# Side-chain changes in a nanobody against proteasome assembly chaperone 3

A lone tyrosine, offering both an aromatic ring and a hydrogen-bonding hydroxyl, stands among the leucines and valines of this site on proteasome assembly chaperone 3 from Chlorophyta. The binder is a nanobody with three variable loops, CDR1 to CDR3. All structures and binding effects described here come from computational prediction, not from experiment.

Target sequence: MAEAFPLRTQQFEATIAGVTTSFLLTAYADRILVVATQLGTLGTVLQARAEAALDSPASYSVDALLGRRGEPALDLAARRLAEELAAAGCRRPLLLCLGLREHSLAVVRPLVEAVLSHPVW

Starting nanobody: QVKLEESGGGLVQAGGSLRLSCAASGRTFSILEMGWFRQTPGKERELVAAILWQLGLTHYADSVKGRFTISRDNAKSTVYLQMNSLKPEDTAVYYCAALLLTSLSKYWGPGTQVTVSS

Structure prediction before any mutation:
Amino acid sequence: MAEAFPLRTQQFEATIAGVTTSFLLTAYADRILVVATQLGTLGTVLQARAEAALDSPASYSVDALLGRRGEPALDLAARRLAEELAAAGCRRPLLLCLGLREHSLAVVRPLVEAVLSHPVW
Amino acid sequence: QVKLEESGGGLVQAGGSLRLSCAASGRTFSILEMGWFRQTPGKERELVAAILWQLGLTHYADSVKGRFTISRDNAKSTVYLQMNSLKPEDTAVYYCAALLLTSLSKYWGPGTQVTVSS
Repeated sequence: MAEAFPLRTQQFEATIAGVTTSFLLTAYADRILVVATQLGTLGTVLQARAEAALDSPASYSVDALLGRRGEPALDLAARRLAEELAAAGCRRPLLLCLGLREHSLAVVRPLVEAVLSHPVW
Repeated sequence: QVKLEESGGGLVQAGGSLRLSCAASGRTFSILEMGWFRQTPGKERELVAAILWQLGLTHYADSVKGRFTISRDNAKSTVYLQMNSLKPEDTAVYYCAALLLTSLSKYWGPGTQVTVSS
């Protein structure tokens, strides 16, 4: 007997900048996992978390846990999603896995829109 | 495709320990995450612990934090659950699960019974 998956999860495909992209969003008790892959790989992994020591909700740290550091478009994706999580009342850090063909705003902007249209928070 | 095989379940007295193992075979290079879920009769399957494969990042249900430890052996494509300080409430069928990157599909093992007697 098949059981429903016990975690809040959204899985879908969307065309992002002309490329079929597979998405998986999962809510864990201690973090939100977002995977978007065009290449079937994990790619770059970023973690975004709110700076709890400041009274400014716009202060987020973004760390590259895997892959190249200093990718402005990917950093923007992580920050934008973390801001929307915080706006929705979700204090869990974001773990963002991006297996993309190119790291540009042309890809990141529609990618972020697709993720935000399927919330698990 | 991946096949999962659990072992290590059984009967143990409260306060005791068990170690579950789950070996993955097949296309294991694309594993994103592996973990353990449990189910008691009449209830939904619940997360116990999960490990994000490449990074080793772990997640735990609040009810098992400090008592259970998930770990992995990359070379053997095997995930372990060390269960200490077991309580009767931990009695359940424990299922191994894997989530793969290439298909984003979830695979389940057949499950192994853990019974904790008072």

Numbering runs sequentially along each chain and follows no antibody scheme. Every change is made in the nanobody, on the best design so far, called the template.

## Valine in place of Leu104

Valine at this CDR3 position ranks lower than the starting design. Leu104 lies against the target's Ser22, Phe23 and Leu24, and its backbone hydrogen-bonds to target Gln11. Valine may be too short to span that patch, though it cannot be placed reliably.

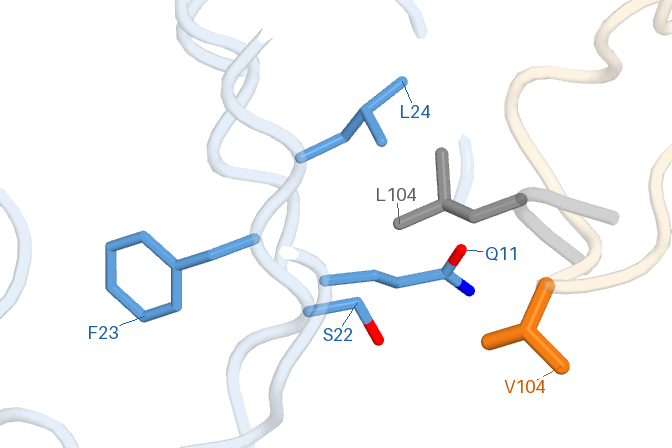
Valine (orange) in place of Leu104 (gray), overlaid on the template's pose, with target Gln11, Ser22, Phe23 and Leu24 in blue. Dashes in these pictures mark polar contacts in a single prediction; the description keeps to bonds found in a majority of the models.

## Histidine in place of Leu101

With histidine at 101, also in CDR3, the nanobody is predicted to bind worse. Leu101 rests on Thr41 and Leu42 in a target loop. The mutant's pose is uncertain, but a polar ring plausibly suits that spot less well.

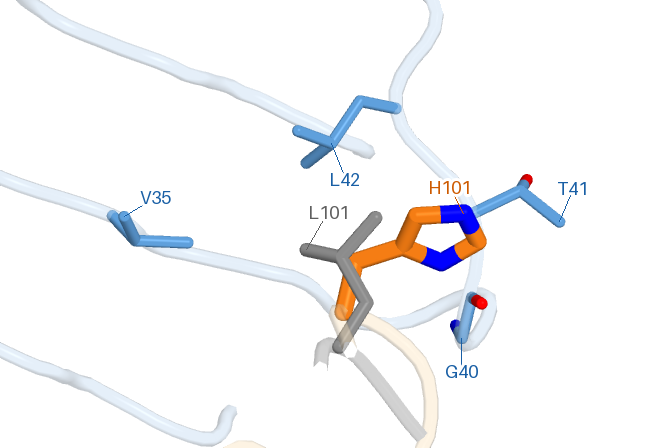
Histidine in place of Leu101, near target Thr41 and Leu42.

## Arginine in place of Leu101

Arginine here is also computed to be unfavorable, and again no dependable pose emerges. Together, the two mutants suggest that target Thr41 and Leu42 prefer a nonpolar partner.

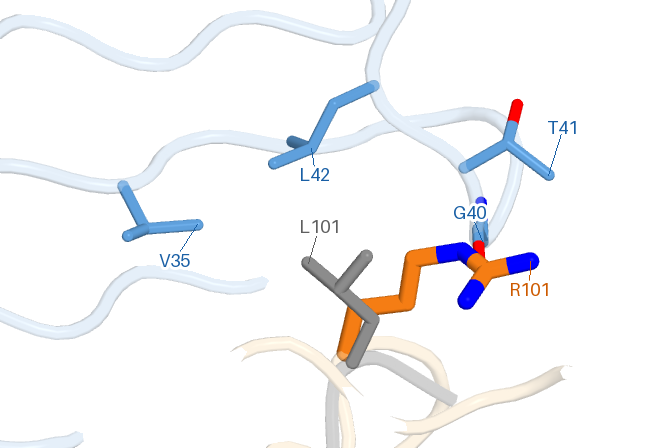
Arginine in place of Leu101, near target Thr41 and Leu42.

## Glutamine in place of Leu104

Glutamine at 104 ranks worse, and its contacts are unresolved. It has the reach that valine lacks, but its amide is probably a poor substitute for leucine's hydrocarbon tip beside target Phe23 and Leu24.

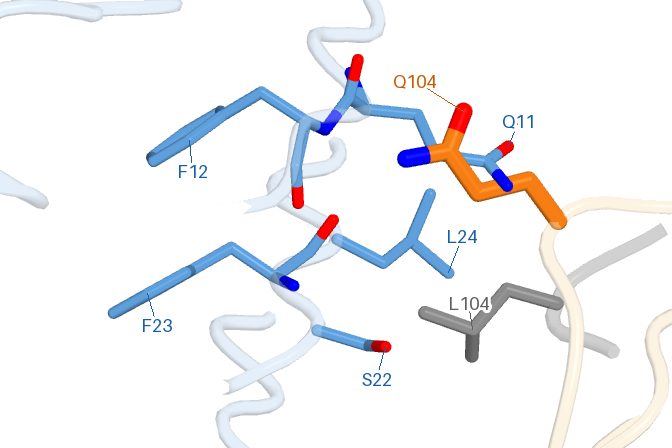
Glutamine in place of Leu104, overlaid on the template's pose beside target Ser22, Phe23 and Leu24.

## Arginine in place of Lys106

Arginine at this CDR3 position is predicted to stabilize the complex greatly, and the mutant becomes the template. Both side chains are positive and both touch target Phe5, while binder Leu32 gains a contact with target Val35. Arginine's flat guanidinium group may sit better against the aromatic ring.

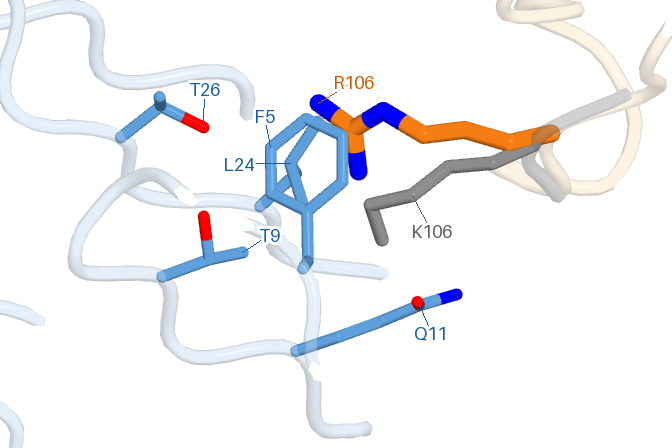
Arginine in place of Lys106, with target Phe5, Thr9 and Gln11.

## Lysine in place of Glu33

Reversing this CDR1 charge with lysine ranks far lower. Glu33 hydrogen-bonds to target Tyr28, whereas lysine finds no lasting partner. The nanobody shifts, gaining some contacts but losing those of its framework Phe37 with target Phe5 and Pro6. A hydrogen-bond acceptor here probably helps fix the orientation.

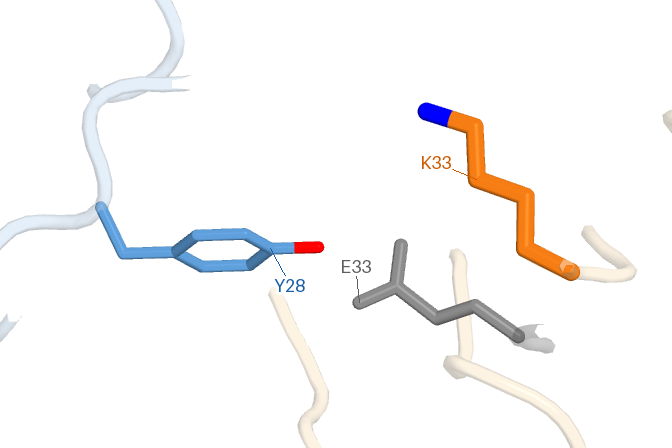
Lysine in place of Glu33, beside target Tyr28.

## Arginine in place of His59

Arginine at 59, in CDR2, is computed to be strongly unfavorable. His59 lies against target Tyr28 and Arg31 and hydrogen-bonds to target Asp30. The mutant has no trustworthy pose, but a long cation could crowd this spot or repel Arg31.

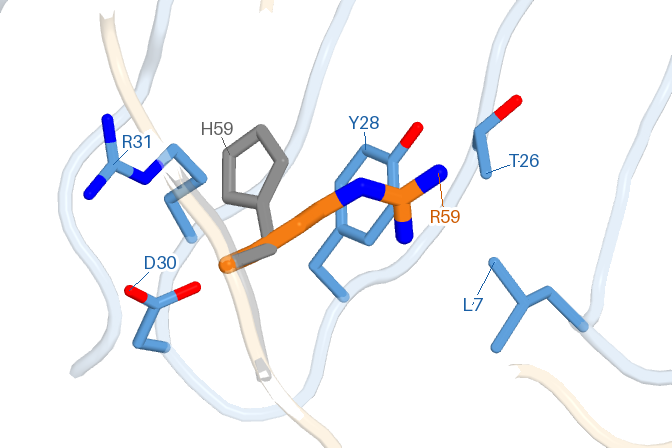
Arginine in place of His59, overlaid on the template's pose near target Tyr28, Asp30 and Arg31.

## Asparagine in place of Ser103

Asparagine at this CDR3 position ranks higher and is carried forward alongside Arg106. Old and new residues alike only graze target Gln11, so the contacts do not explain the gain.

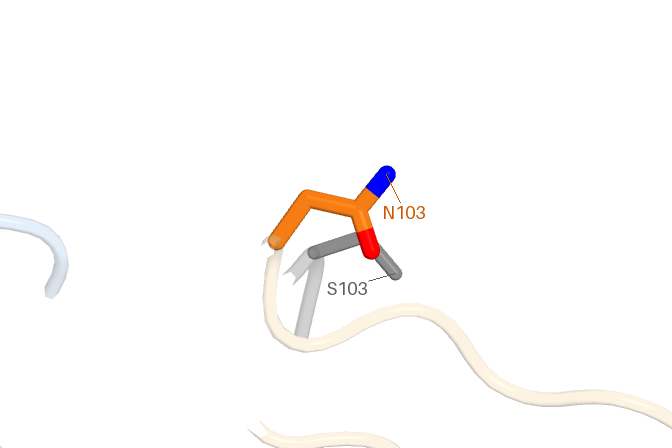
Asparagine in place of Ser103, with no target residue near enough to draw.

## Tyrosine in place of Arg106

Tyrosine at 106 is predicted to destabilize the complex. It still meets target Phe5, so that contact alone seems insufficient, and arginine's charge may contribute.

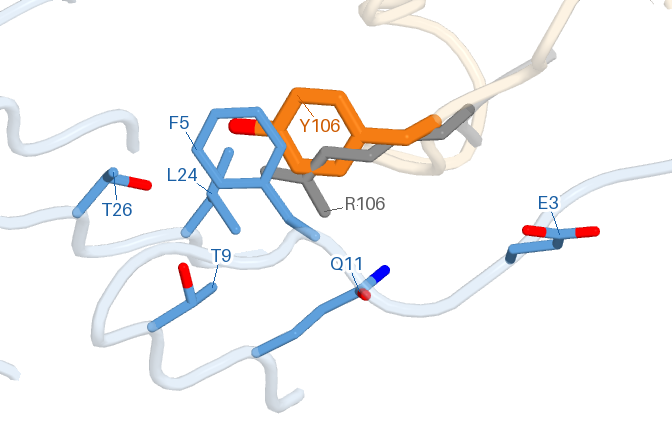
Tyrosine in place of Arg106, with target Glu3, Phe5 and Thr9.

## Phenylalanine in place of Arg106

The phenylalanine mutant ranks far worse. The contact with target Phe5 lapses, and nothing steady replaces it. Both aromatic results are consistent with a preference for a flexible, positive side chain.

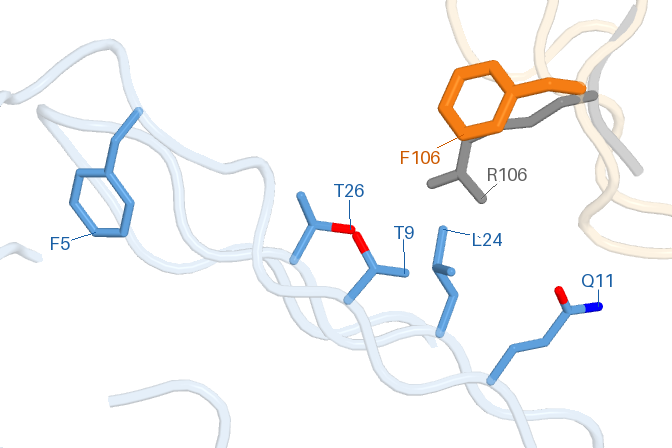
Phenylalanine in place of Arg106, with target Phe5, Thr9 and Gln11.

## Isoleucine in place of Leu99

With isoleucine at 99, in CDR3, the nanobody is predicted to bind far better and becomes the template. Either isomer touches target Leu24, and the differences appear elsewhere. Binder Gln54 gains target Leu42, and binder Leu104 gains target Val35. Binder Phe37 trades target Phe5 and Pro6 for Leu7, while binder Leu55 loses target Leu65. Branching nearer the backbone may let the whole interface settle differently.

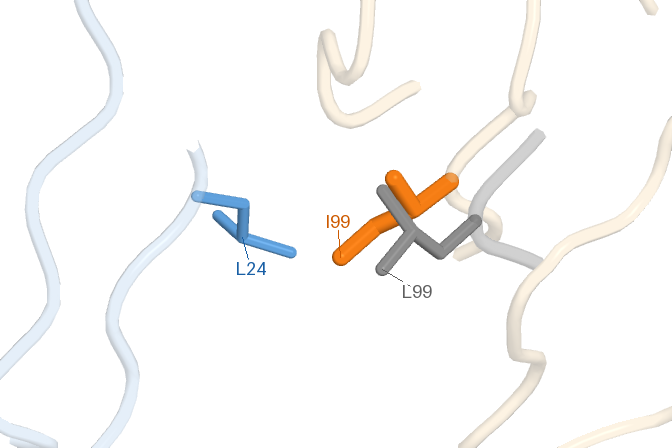
Isoleucine in place of Leu99, beside target Leu24.

## Alanine in place of Leu104

Alanine at 104 ranks far lower. In this template, Leu104 spans the target's Ser22, Phe23, Leu24, Val35 and Thr37. The mutant cannot be positioned with confidence, but a methyl group would presumably leave much of that surface uncovered.

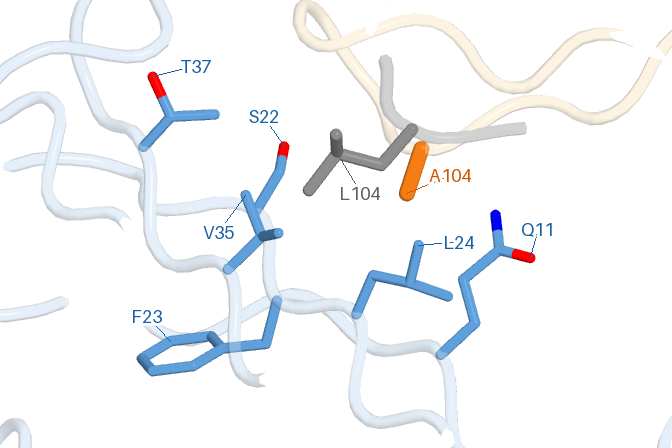
Alanine in place of Leu104, with target Ser22, Phe23, Leu24, Val35 and Thr37.

## Tryptophan in place of Leu32

Tryptophan at this CDR1 position is predicted to destabilize the complex severely. Leu32 only brushes the target, while tryptophan presses on target Leu33, Val35, Leu42 and Cys97. However, binder Gln54 loses target Leu42 and binder Leu101 loses target Thr41. The bulky ring appears to make its contacts at the expense of neighboring loops.

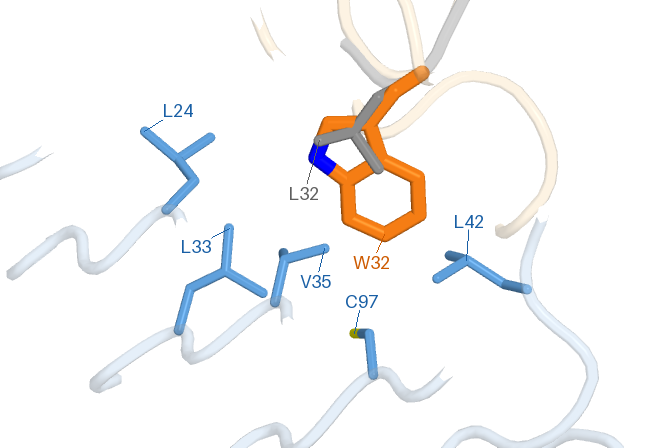
Tryptophan in place of Leu32, among target Leu33, Val35, Leu42 and Cys97.

## Proline in place of Glu33

Proline at 33 is computed to be highly unfavorable, and its pose is unresolved. Like lysine, its side chain cannot accept a hydrogen bond from target Tyr28, and its ring may also distort the backbone.

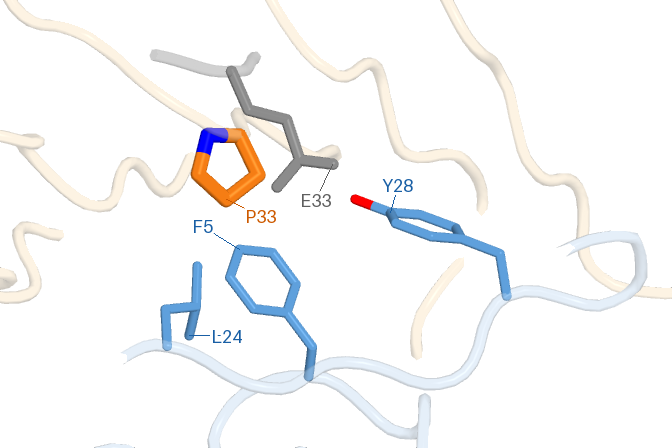
Proline in place of Glu33, with target Phe5, Leu24 and Tyr28.

## Tyrosine in place of Leu104

Tyrosine at 104 ranks far worse. It keeps most of leucine's partners and adds a hydrogen bond to the backbone of target Ser22, while the framework gains contacts with target Phe5 and Pro6. Yet it loses target Thr37, and binder Ile99 parts from target Leu24. The ring may be too large to share this surface.

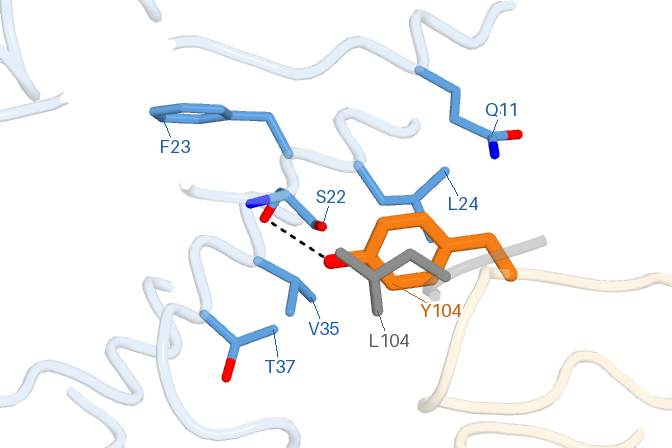
Tyrosine in place of Leu104, with target Ser22, Leu24, Val35 and Thr37.

## Isoleucine in place of Leu55

The mutant with isoleucine at 55, in CDR2, is predicted to bind worse. Leucine reaches target Val45 and Leu66, whereas isoleucine meets target Leu65 instead. Despite gains elsewhere, binder Gln54 loses target Leu42 and binder Leu104 loses target Thr37. The swap that helps at 99 hurts here, probably because each patch favors its own shape.

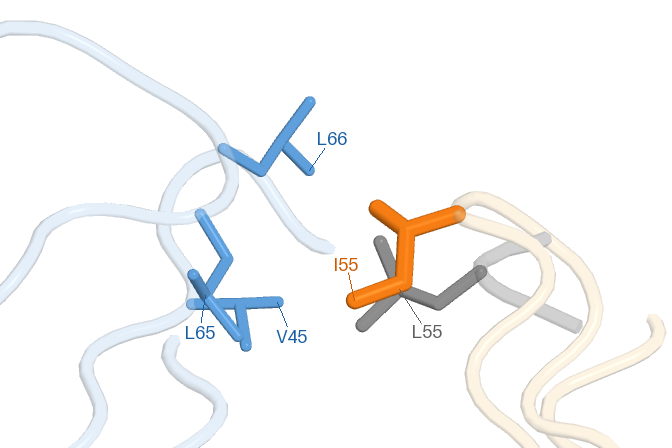
Isoleucine in place of Leu55, with target Val45, Leu65 and Leu66.

## What this target wants from a binder

The best design carries isoleucine in place of Leu99, asparagine in place of Ser103 and arginine in place of Lys106. It ranks far higher than the start, with a confidently predicted interface.

Final nanobody: QVKLEESGGGLVQAGGSLRLSCAASGRTFSILEMGWFRQTPGKERELVAAILWQLGLTHYADSVKGRFTISRDNAKSTVYLQMNSLKPEDTAVYYCAAILLTNLSRYWGPGTQVTVSS

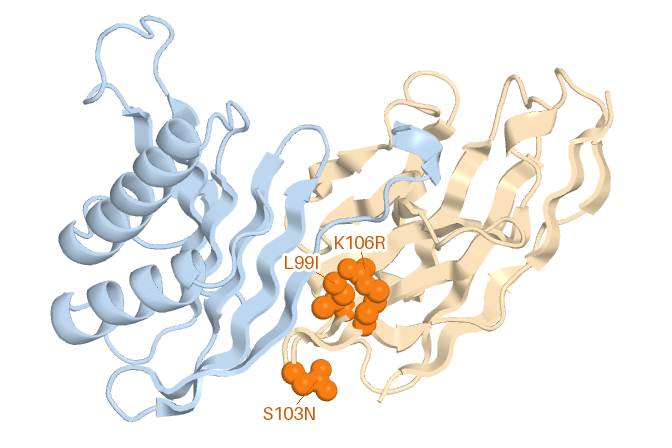
The final complex, with the target pale blue, the binder pale orange, and binder Ile99, Asn103 and Arg106 as orange spheres.

The predictions favor medium-sized aliphatic side chains over the target's nonpolar face. Binder Leu104 covers the strands around target Leu24 and Val35, with binder Ile99 alongside. Binder Leu101 rests on target Thr41 and Leu42, and binder Leu55 on target Val45 and Leu66.

Around target Tyr28, they favor polar partners: binder Glu33 as a hydrogen-bond acceptor, and binder His59, which in the final model also hydrogen-bonds to target Arg31. Asparagine is preferred at binder position 103, where the final model shows a backbone hydrogen bond to target Gln11. Arginine is preferred at 106, although it is not among the final contacts.

The predictions argue against shrinking or enlarging Leu104, polar residues at 101 or 104, and aromatic rings at 32 or 106. They also disfavor removing the acid at 33, arginine at 59 and isoleucine at 55. A close fit that preserves neighboring contacts appears to matter more than added bulk.